# Mutating a nanobody against a Fis-like protein

The target is a putative Fis-like DNA-binding protein from Xanthomonadales.

Target sequence: MSAASAKPSTATSDCGDNALAQCVTQLVRRYLRDLDGNAADAELHDLVMRSAEAPLLREVLAWHGGNQSRAAATLGINRATLRKKLGQHGLD

Starting nanobody, numbered sequentially along the chain: DVQLVESGGGLVQAGGSLRLSCAASGFTFSSHWMYWGRQAPGKGREWVSFISGKGGATAYASSVKGRFTISRDNAKNTLYLQMNNLKPEDTALYYCAKDDMGSEDGPLSWGQGTQVTVSS

This is the structural model for those sequences.
């Protein structure tokens, strides 16, 4: 039985429903195709996670007008964790 | 001991430009996120823009995005707001504010304000 019955996606041009997952899938597939036999790359996980986290933090902060306590609550993390993550992304 | 002193307001024609300054003292300026807010006659205070302590993050209210630019000079303890393409609806008393690093309620300290009046 094939697991390939999932609906086709337009993730290459638009990130619709489940858009984050589709964008990450296409990005990773393209990245792996482009490795050209140099598969010893220990940084892919961090690259992907940092790429998604920075815009998440920026958009939630902008929504709350820079209120870090409200942004942290929306993100589901405490303010101390938010401040650490802001530093990691140069958003401090 | 905290002081925030706004300046640079005035009367300007629609389409014109102004640059506001906020001179800060009494705290470690570079450690604090800074804010511009404004209050138009008969309305409540509206958030305009923020900038993080080192300047790594900025954002703007939708009504001013693309026209206003927040910046800071940490060596001079000064916050700026460059306002371009001003409209009559930008007429307001403009305040700067700093965050309260120990508070979960957001910015707590505001300056006296500087008046911006945009004529049609």
């Amino acid at each position: 039985m094939s697991a390939a019955s999932a609906k086709p996606s337009t993730a290459t041009s638009d990130c619709g429903d489940n858009a984050l997952a589709q964008c990450v899938t296409q990005l990773v597939r393209r990245y792996l195709r482009d490795l050209d036999g140099n598969a010893a790359d220990a940084e892919l996980h961090d690259l992907v996670m940092r790429s998604a986290e920075a815009p998440l933090l920026r958009e939630v902060l902008a929504w709350h007008g820079g209120n870090q306590s409200r942004a942290a609550a929306t993100l589901g993390i405490n303010r101390a964790t938010l401040r650490k993550k802001l530093g990691q992304h140069g958003l401090d | 001991d905290v002081q925030l002193v706004e300046s640079g307001g005035g009367l300007v024609q629609a389409g014109g430009s102004l640059r506001l300054s906020c001179a800060a003292s009494g705290f470690t300026f570079s450690s604090h996120w800074m804010y511009w807010g404004r209050q138009a006659p008969g309305k409540g205070r509206e958030w305009v823009s923020f900038i993080s302590g080192k300047g790594g993050a900025t954002a703007y209210a939708s009504s001013v995005k693309g026209r206003f630019t927040i910046s800071r000079d940490n060596a001079k303890n000064t916050l700026y707001l460059q306002m371009n393409n001003l409209k009559p609806e930008d007429t307001a008393l403009y305040y700067c504010a700093k965050d309260d690093m120990g508070s979960e309620d957001g910015p707590l300290s505001w300056g006296q304000g500087t008046q911006v009046t945009v004529s049609s």

All structures and binding outcomes here are computed predictions, not measurements.

## Glu104 to Ile

In the nanobody's CDR3 loop, Glu104 hydrogen-bonds through its backbone to target Ser69. The predicted outcome of changing it to Ile is a loss of binding. The mutant has no reliable pose, but a greasy, branched side chain may suit this polar spot poorly.

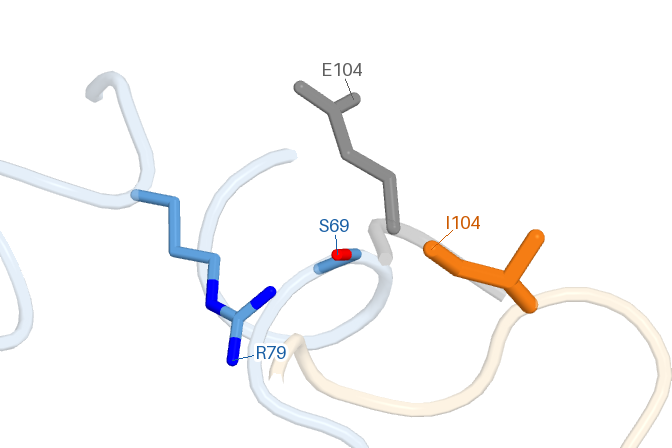
Glu104 to Ile overlaid on the parent's pose, with the old side chain gray, the new one orange, and target Ser69 and Arg79 blue. Throughout, dashed lines are the polar contacts of just the one model drawn; the description keeps to bonds found in a majority of the models.

## Asp100 to Glu, Glu104 to Leu, Asp105 to Leu

Alongside Glu104's bond to target Ser69, Asp100 grazes target Arg79, and Asp105 brushes target Asn67 and Ser69. This mutant's affinity is estimated to be lower than that of the parent, the best design so far. Its placement is uncertain, though removing two acids near an arginine-rich surface is a plausible cost.

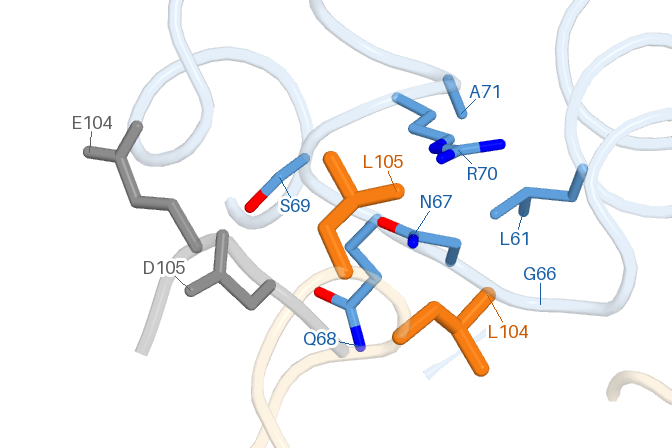
Glu104 to Leu and Asp105 to Leu, overlaid near target Asn67, Ser69 and Arg70.

## Ala57 to Phe

Ala57, in CDR2, rests against target Leu91. With Phe here, the binder is a stronger predicted hit and becomes the new parent. The ring reaches target Arg58 and Leu61 as well as Leu91, and binder Phe50 picks up target Ala62. The larger side chain probably buries hydrophobic surface that a methyl group leaves open.

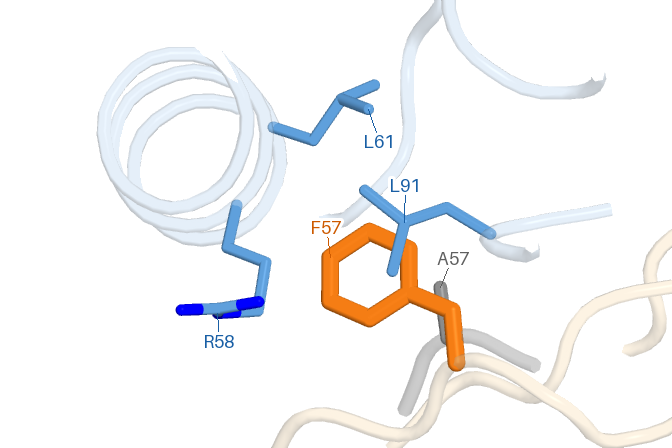
Ala57 to Phe, with target Arg58, Leu61 and Leu91.

## Ser52 to Ile, Gly56 to His, Ala59 to Lys

Ser52 and Gly56 both hydrogen-bond to the backbone of Asp92, the target's last residue, while Ala59 touches target Ala62. Together, the mutations bring a large predicted loss of binding. No convincing pose emerges, perhaps because three bulkier side chains crowd a close fit.

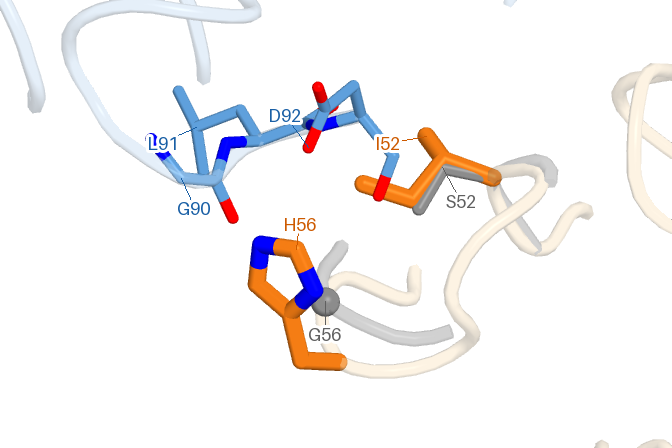
Ser52 to Ile and Gly56 to His, overlaid near target Gly90, Leu91 and Asp92.

## Gly102 to Pro

Gly102, in CDR3, only skims target Arg79. The Pro mutant's estimated affinity is lower than the parent's. Proline lightly touches target Ser69 and Arg79, while binder Gly56 loses its backbone bond to target Asp92. A stiffer loop may shift how the whole nanobody sits.

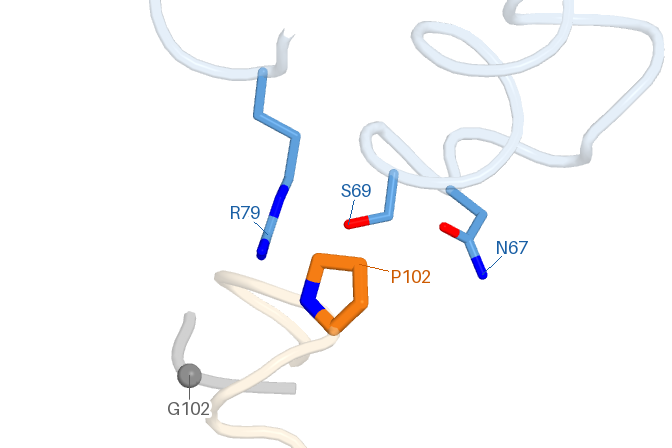
Gly102 to Pro, with target Asn67, Ser69 and Arg79.

## Phe50 to Leu, Ser52 to Gly, Asp105 to Ser

In the parent, Phe50 covers target Leu61, Ala62, Gly65 and Gly66, Ser52 holds target Asp92, and Asp105 forms a salt bridge with target Arg70. The triple mutant is a far weaker predicted hit. It cannot be placed reliably, and losing the ring, the hydroxyl or the charge could each contribute.

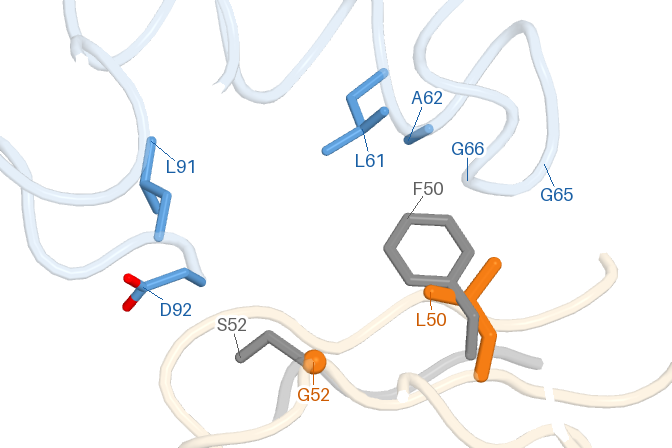
Phe50 to Leu and Ser52 to Gly, with target Leu61, Gly65 and Asp92.

## Ser52 to His, Phe57 to Leu, Glu104 to Thr

Ser52 bonds to target Asp92, Phe57 lies across target Arg58, Leu61 and Leu91, and Glu104 leans on target Ser69. The computed result is a steep drop in binding. With no trustworthy pose, crowding at position 52 and thinner packing at 57 are only candidate explanations.

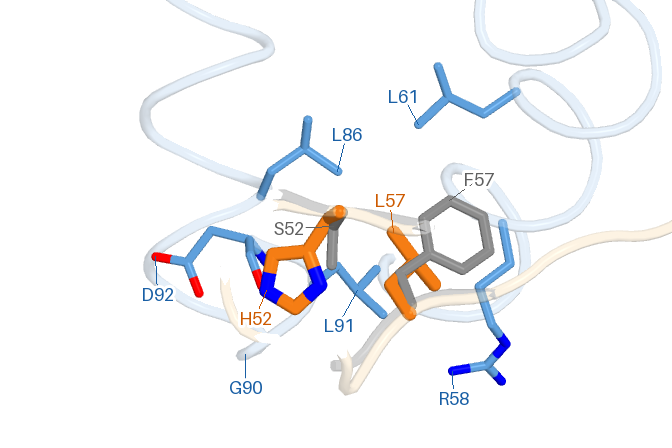
Ser52 to His and Phe57 to Leu, overlaid near target Arg58, Leu61, Leu91 and Asp92.

## Leu108 to Lys

Leu108, in CDR3, makes no lasting contact with the target. The Lys mutant's affinity is estimated to be close to the parent's, and the mutation is not kept. Lysine also stays clear of the target, which likely explains the tolerance. Binder Glu104 gains a backbone bond to target Arg70, without evident benefit.

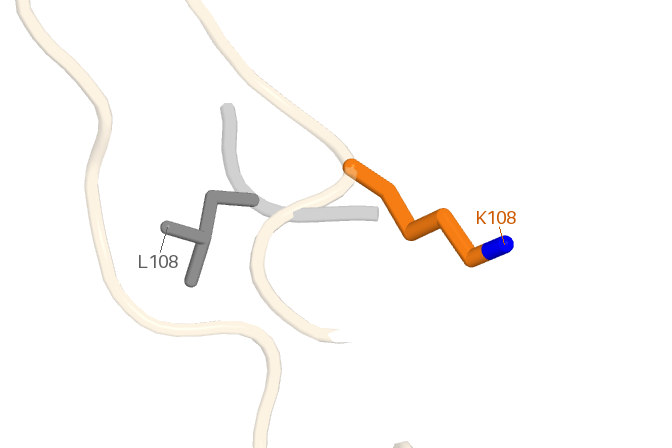
Leu108 to Lys, with no target residue close enough to draw.

## Lys54 to Asn, Phe57 to Ala, Glu104 to Asp

Lys54, in CDR2, grips target Asp92 with a salt bridge and a backbone bond. Phe57 covers the patch around target Leu91, and Glu104 touches target Ser69. This binder is predicted to be a much weaker hit than the parent. Its pose is unresolved, but it gives up both a helpful ring and the charge facing Asp92, which probably hurts.

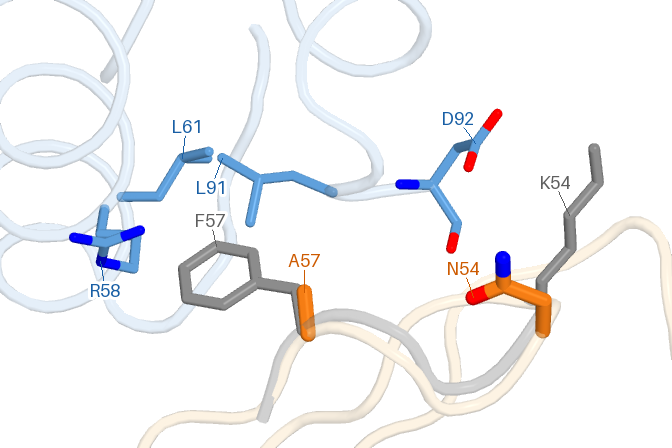
Lys54 to Asn and Phe57 to Ala, overlaid near target Arg58, Leu61, Leu91 and Asp92.

## Ser52 to Lys

Ser52 tucks against target Asp92 and bonds to its backbone. Changing it to Lys causes a large predicted loss of binding, leaving no dependable pose. A positive charge beside an aspartate sounds attractive, but the site seems to need a short side chain that can bond to the main chain.

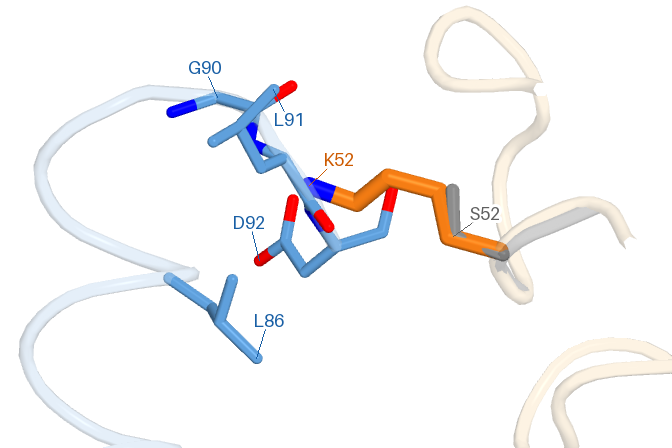
Ser52 to Lys, overlaid near target Leu86, Leu91 and Asp92.

## Trp33 to Asn

Trp33, in CDR1, presses against target Leu61, Gln68 and Leu86. The Asn mutant's estimated affinity falls far below the parent's. No clear binding mode remains, presumably because a small polar amide cannot replace a broad ring spanning two leucines.

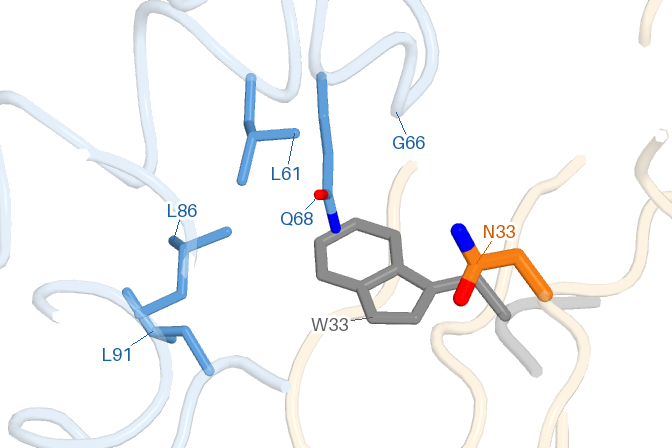
Trp33 to Asn, with target Leu61, Gln68 and Leu86.

## Phe50 to Tyr

Phe50, in CDR2, sits on target Leu61, Ala62, Gly65 and Gly66, where a helix runs into a loop. With Tyr, the binder is a far weaker predicted hit, and its position is uncertain. The only addition is a hydroxyl, which may find neither room nor a bonding partner.

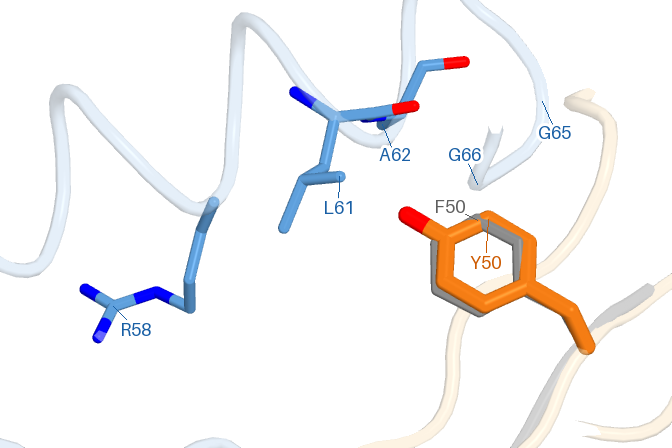
Phe50 to Tyr, with target Leu61, Ala62, Gly65 and Gly66.

## Met101 to Asp

The backbone of Met101, in CDR3, hydrogen-bonds to target Arg79. Swapping in Asp gives no real change in predicted binding, so the parent stays. The aspartate makes no persistent target contact, suggesting that an acid near arginines does not guarantee a salt bridge.

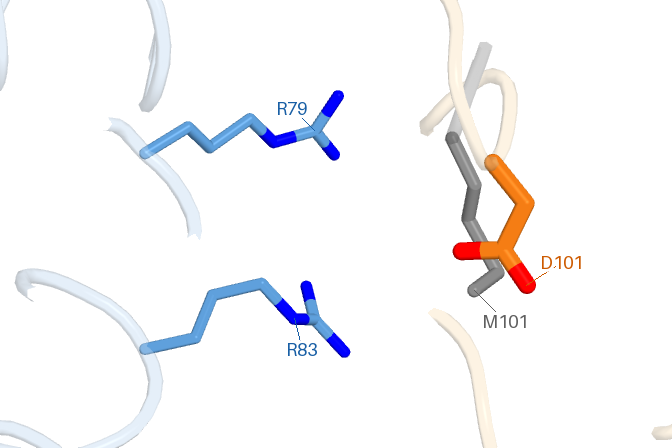
Met101 to Asp, with target Arg79 and Arg83.

## Ser52 to Thr

Ser52 offers its hydroxyl to the backbone of target Asp92. The Thr mutant's affinity is estimated to be higher than the parent's, and it is carried forward.

Threonine keeps that bond and adds one to the backbone of target Leu91. Elsewhere, binder Asp99 gains a hydrogen bond to target Gln68 and a salt bridge to target Arg83. Binder Glu104 regains its backbone bond to target Ser69, while Phe50 lets go of target Ala62. The extra methyl may hold the hydroxyl in a useful orientation with little added bulk.

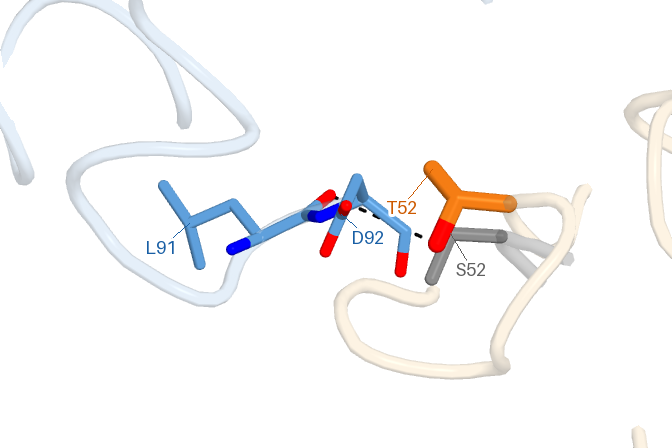
Ser52 to Thr, with target Leu91 and Asp92.

## Thr52 to Lys, Phe57 to Val, Ala59 to Leu

Thr52 bonds to target Leu91 and Asp92, Phe57 covers target Arg58, Leu61 and Leu91, and Ala59 meets target Ala62. This binder is a much weaker predicted hit than the parent, with no credible pose. Lys52 was already damaging alone and could be enough to explain it, though the other mutations may contribute.

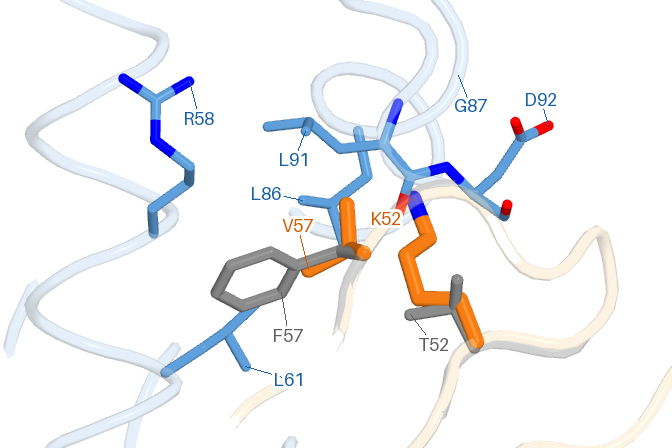
Thr52 to Lys and Phe57 to Val, overlaid near target Arg58, Leu61, Leu91 and Asp92.

## Tyr35 to Ser, Asp100 to Glu, Asp105 to Ser

Tyr35, in CDR1, lies against target Gly66 and bonds to its backbone. Asp100 grazes target Arg79, and Asp105 now hydrogen-bonds to target Asn67. The predicted outcome is a heavy loss of binding. The complex cannot be modelled with confidence. Serine is probably too short to stand in for Tyr35, but that mutation is not tested alone.

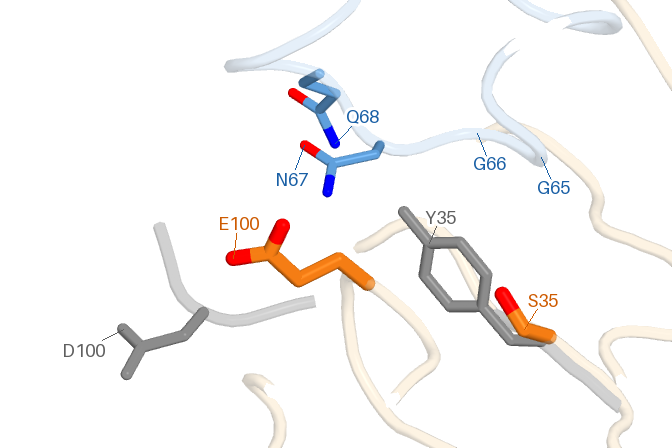
Tyr35 to Ser and Asp100 to Glu, overlaid near target Gly66, Asn67 and Gln68.

## Gly53 to Asn, Met101 to Asp, Pro107 to Ser

Gly53, in CDR2, just brushes target Asp92, Met101 bonds through its backbone to target Arg79, and Pro107, in CDR3, has no stable target contact. The mutant's estimated affinity is higher than the parent's, and all three mutations are kept.

Asn53 nestles against target Asp92, Asp101 adds a salt bridge to its backbone bond with target Arg79, and Ser107 stays off the interface. Binder Ser31 gains a backbone bond to target Arg83, and Tyr35 a hydrogen bond to target Gln68. Asp101 made no difference alone in an earlier parent, so its salt bridge may depend on Thr52 or the accompanying mutations. No single change can take the credit.

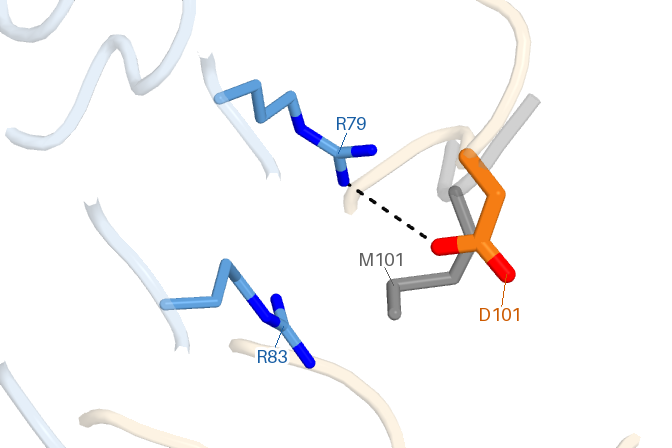
Met101 to Asp, with target Arg79 and Arg83.

## Phe50 to Arg, Asp99 to Gln, Ser103 to Asn

Phe50 rests on target Leu61, Gly65 and Gly66. Asp99 bonds to target Gln68 and pairs with target Arg79 and Arg83, while Ser103's backbone bonds to target Ser69. The mutant is a far weaker predicted hit and has no well-defined pose. Placing a charge on a nonpolar patch and removing salt bridges are both likely costs.

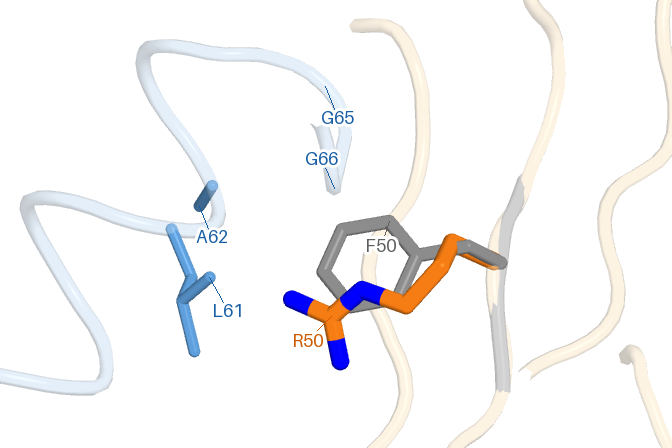
Phe50 to Arg, overlaid near target Leu61, Ala62, Gly65 and Gly66.

## Trp33 to Tyr, Thr52 to Tyr, Gly56 to Ser

Trp33 contacts target Leu61, Gly66, Gln68 and Leu86, while Thr52 and Gly56 hold the backbone of the target's tail. The computed outcome is a large loss of binding, and no reliable pose is found. Bulk at position 52 is a suspect, although the smaller ring at 33 or the loss of glycine's flexibility may also matter.

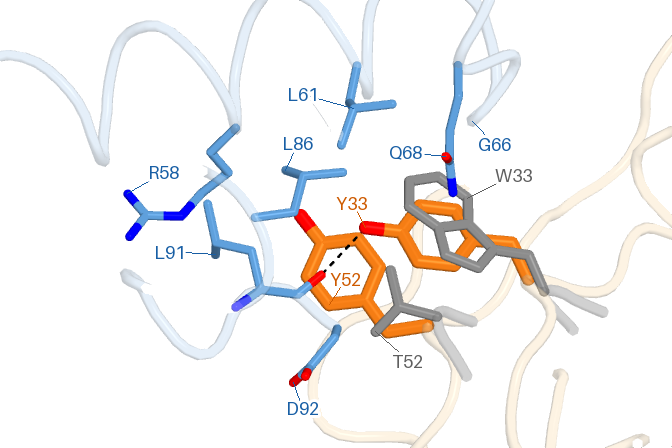
Trp33 to Tyr and Thr52 to Tyr, with target Leu61, Gln68, Leu86, Leu91 and Asp92.

## What this target wants from a binder

The best design overall combines Ser52 to Thr, Gly53 to Asn, Ala57 to Phe, Met101 to Asp and Pro107 to Ser. It is predicted to bind far better than the starting nanobody, with moderate confidence in the modelled interface.

Final sequence: DVQLVESGGGLVQAGGSLRLSCAASGFTFSSHWMYWGRQAPGKGREWVSFITNKGGFTAYASSVKGRFTISRDNAKNTLYLQMNNLKPEDTALYYCAKDDDGSEDGSLSWGQGTQVTVSS

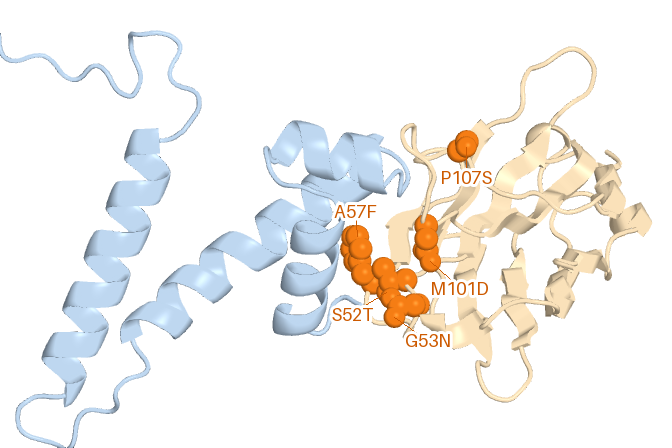
The whole final complex, with the target pale blue, the binder pale orange, and side chains that differ from the start as orange spheres.

The predictions favor an aromatic cluster around target Leu61, made of binder Trp33, Phe50 and Phe57, with Tyr35 and framework Trp47 against the target's Gly65 and Gly66. At the target's tail, they favor a small hydroxyl-bearing residue at binder position 52, preferably Thr. Binder Asn53, Lys54 and Gly56 complete the hold on target Asp92 through packing, a salt bridge and a backbone bond.

In CDR3, the favored design is polar and acidic. Asp99 and Asp101 face target Arg79, Asp99 also reaches target Arg83, and the backbone of binder residues 103 to 105 bonds to target Ser69 and Asn67.

The predictions argue against long or bulky side chains at binder position 52, a small polar residue at 33, even an added hydroxyl at 50, proline at 102 and a greasy side chain at 104.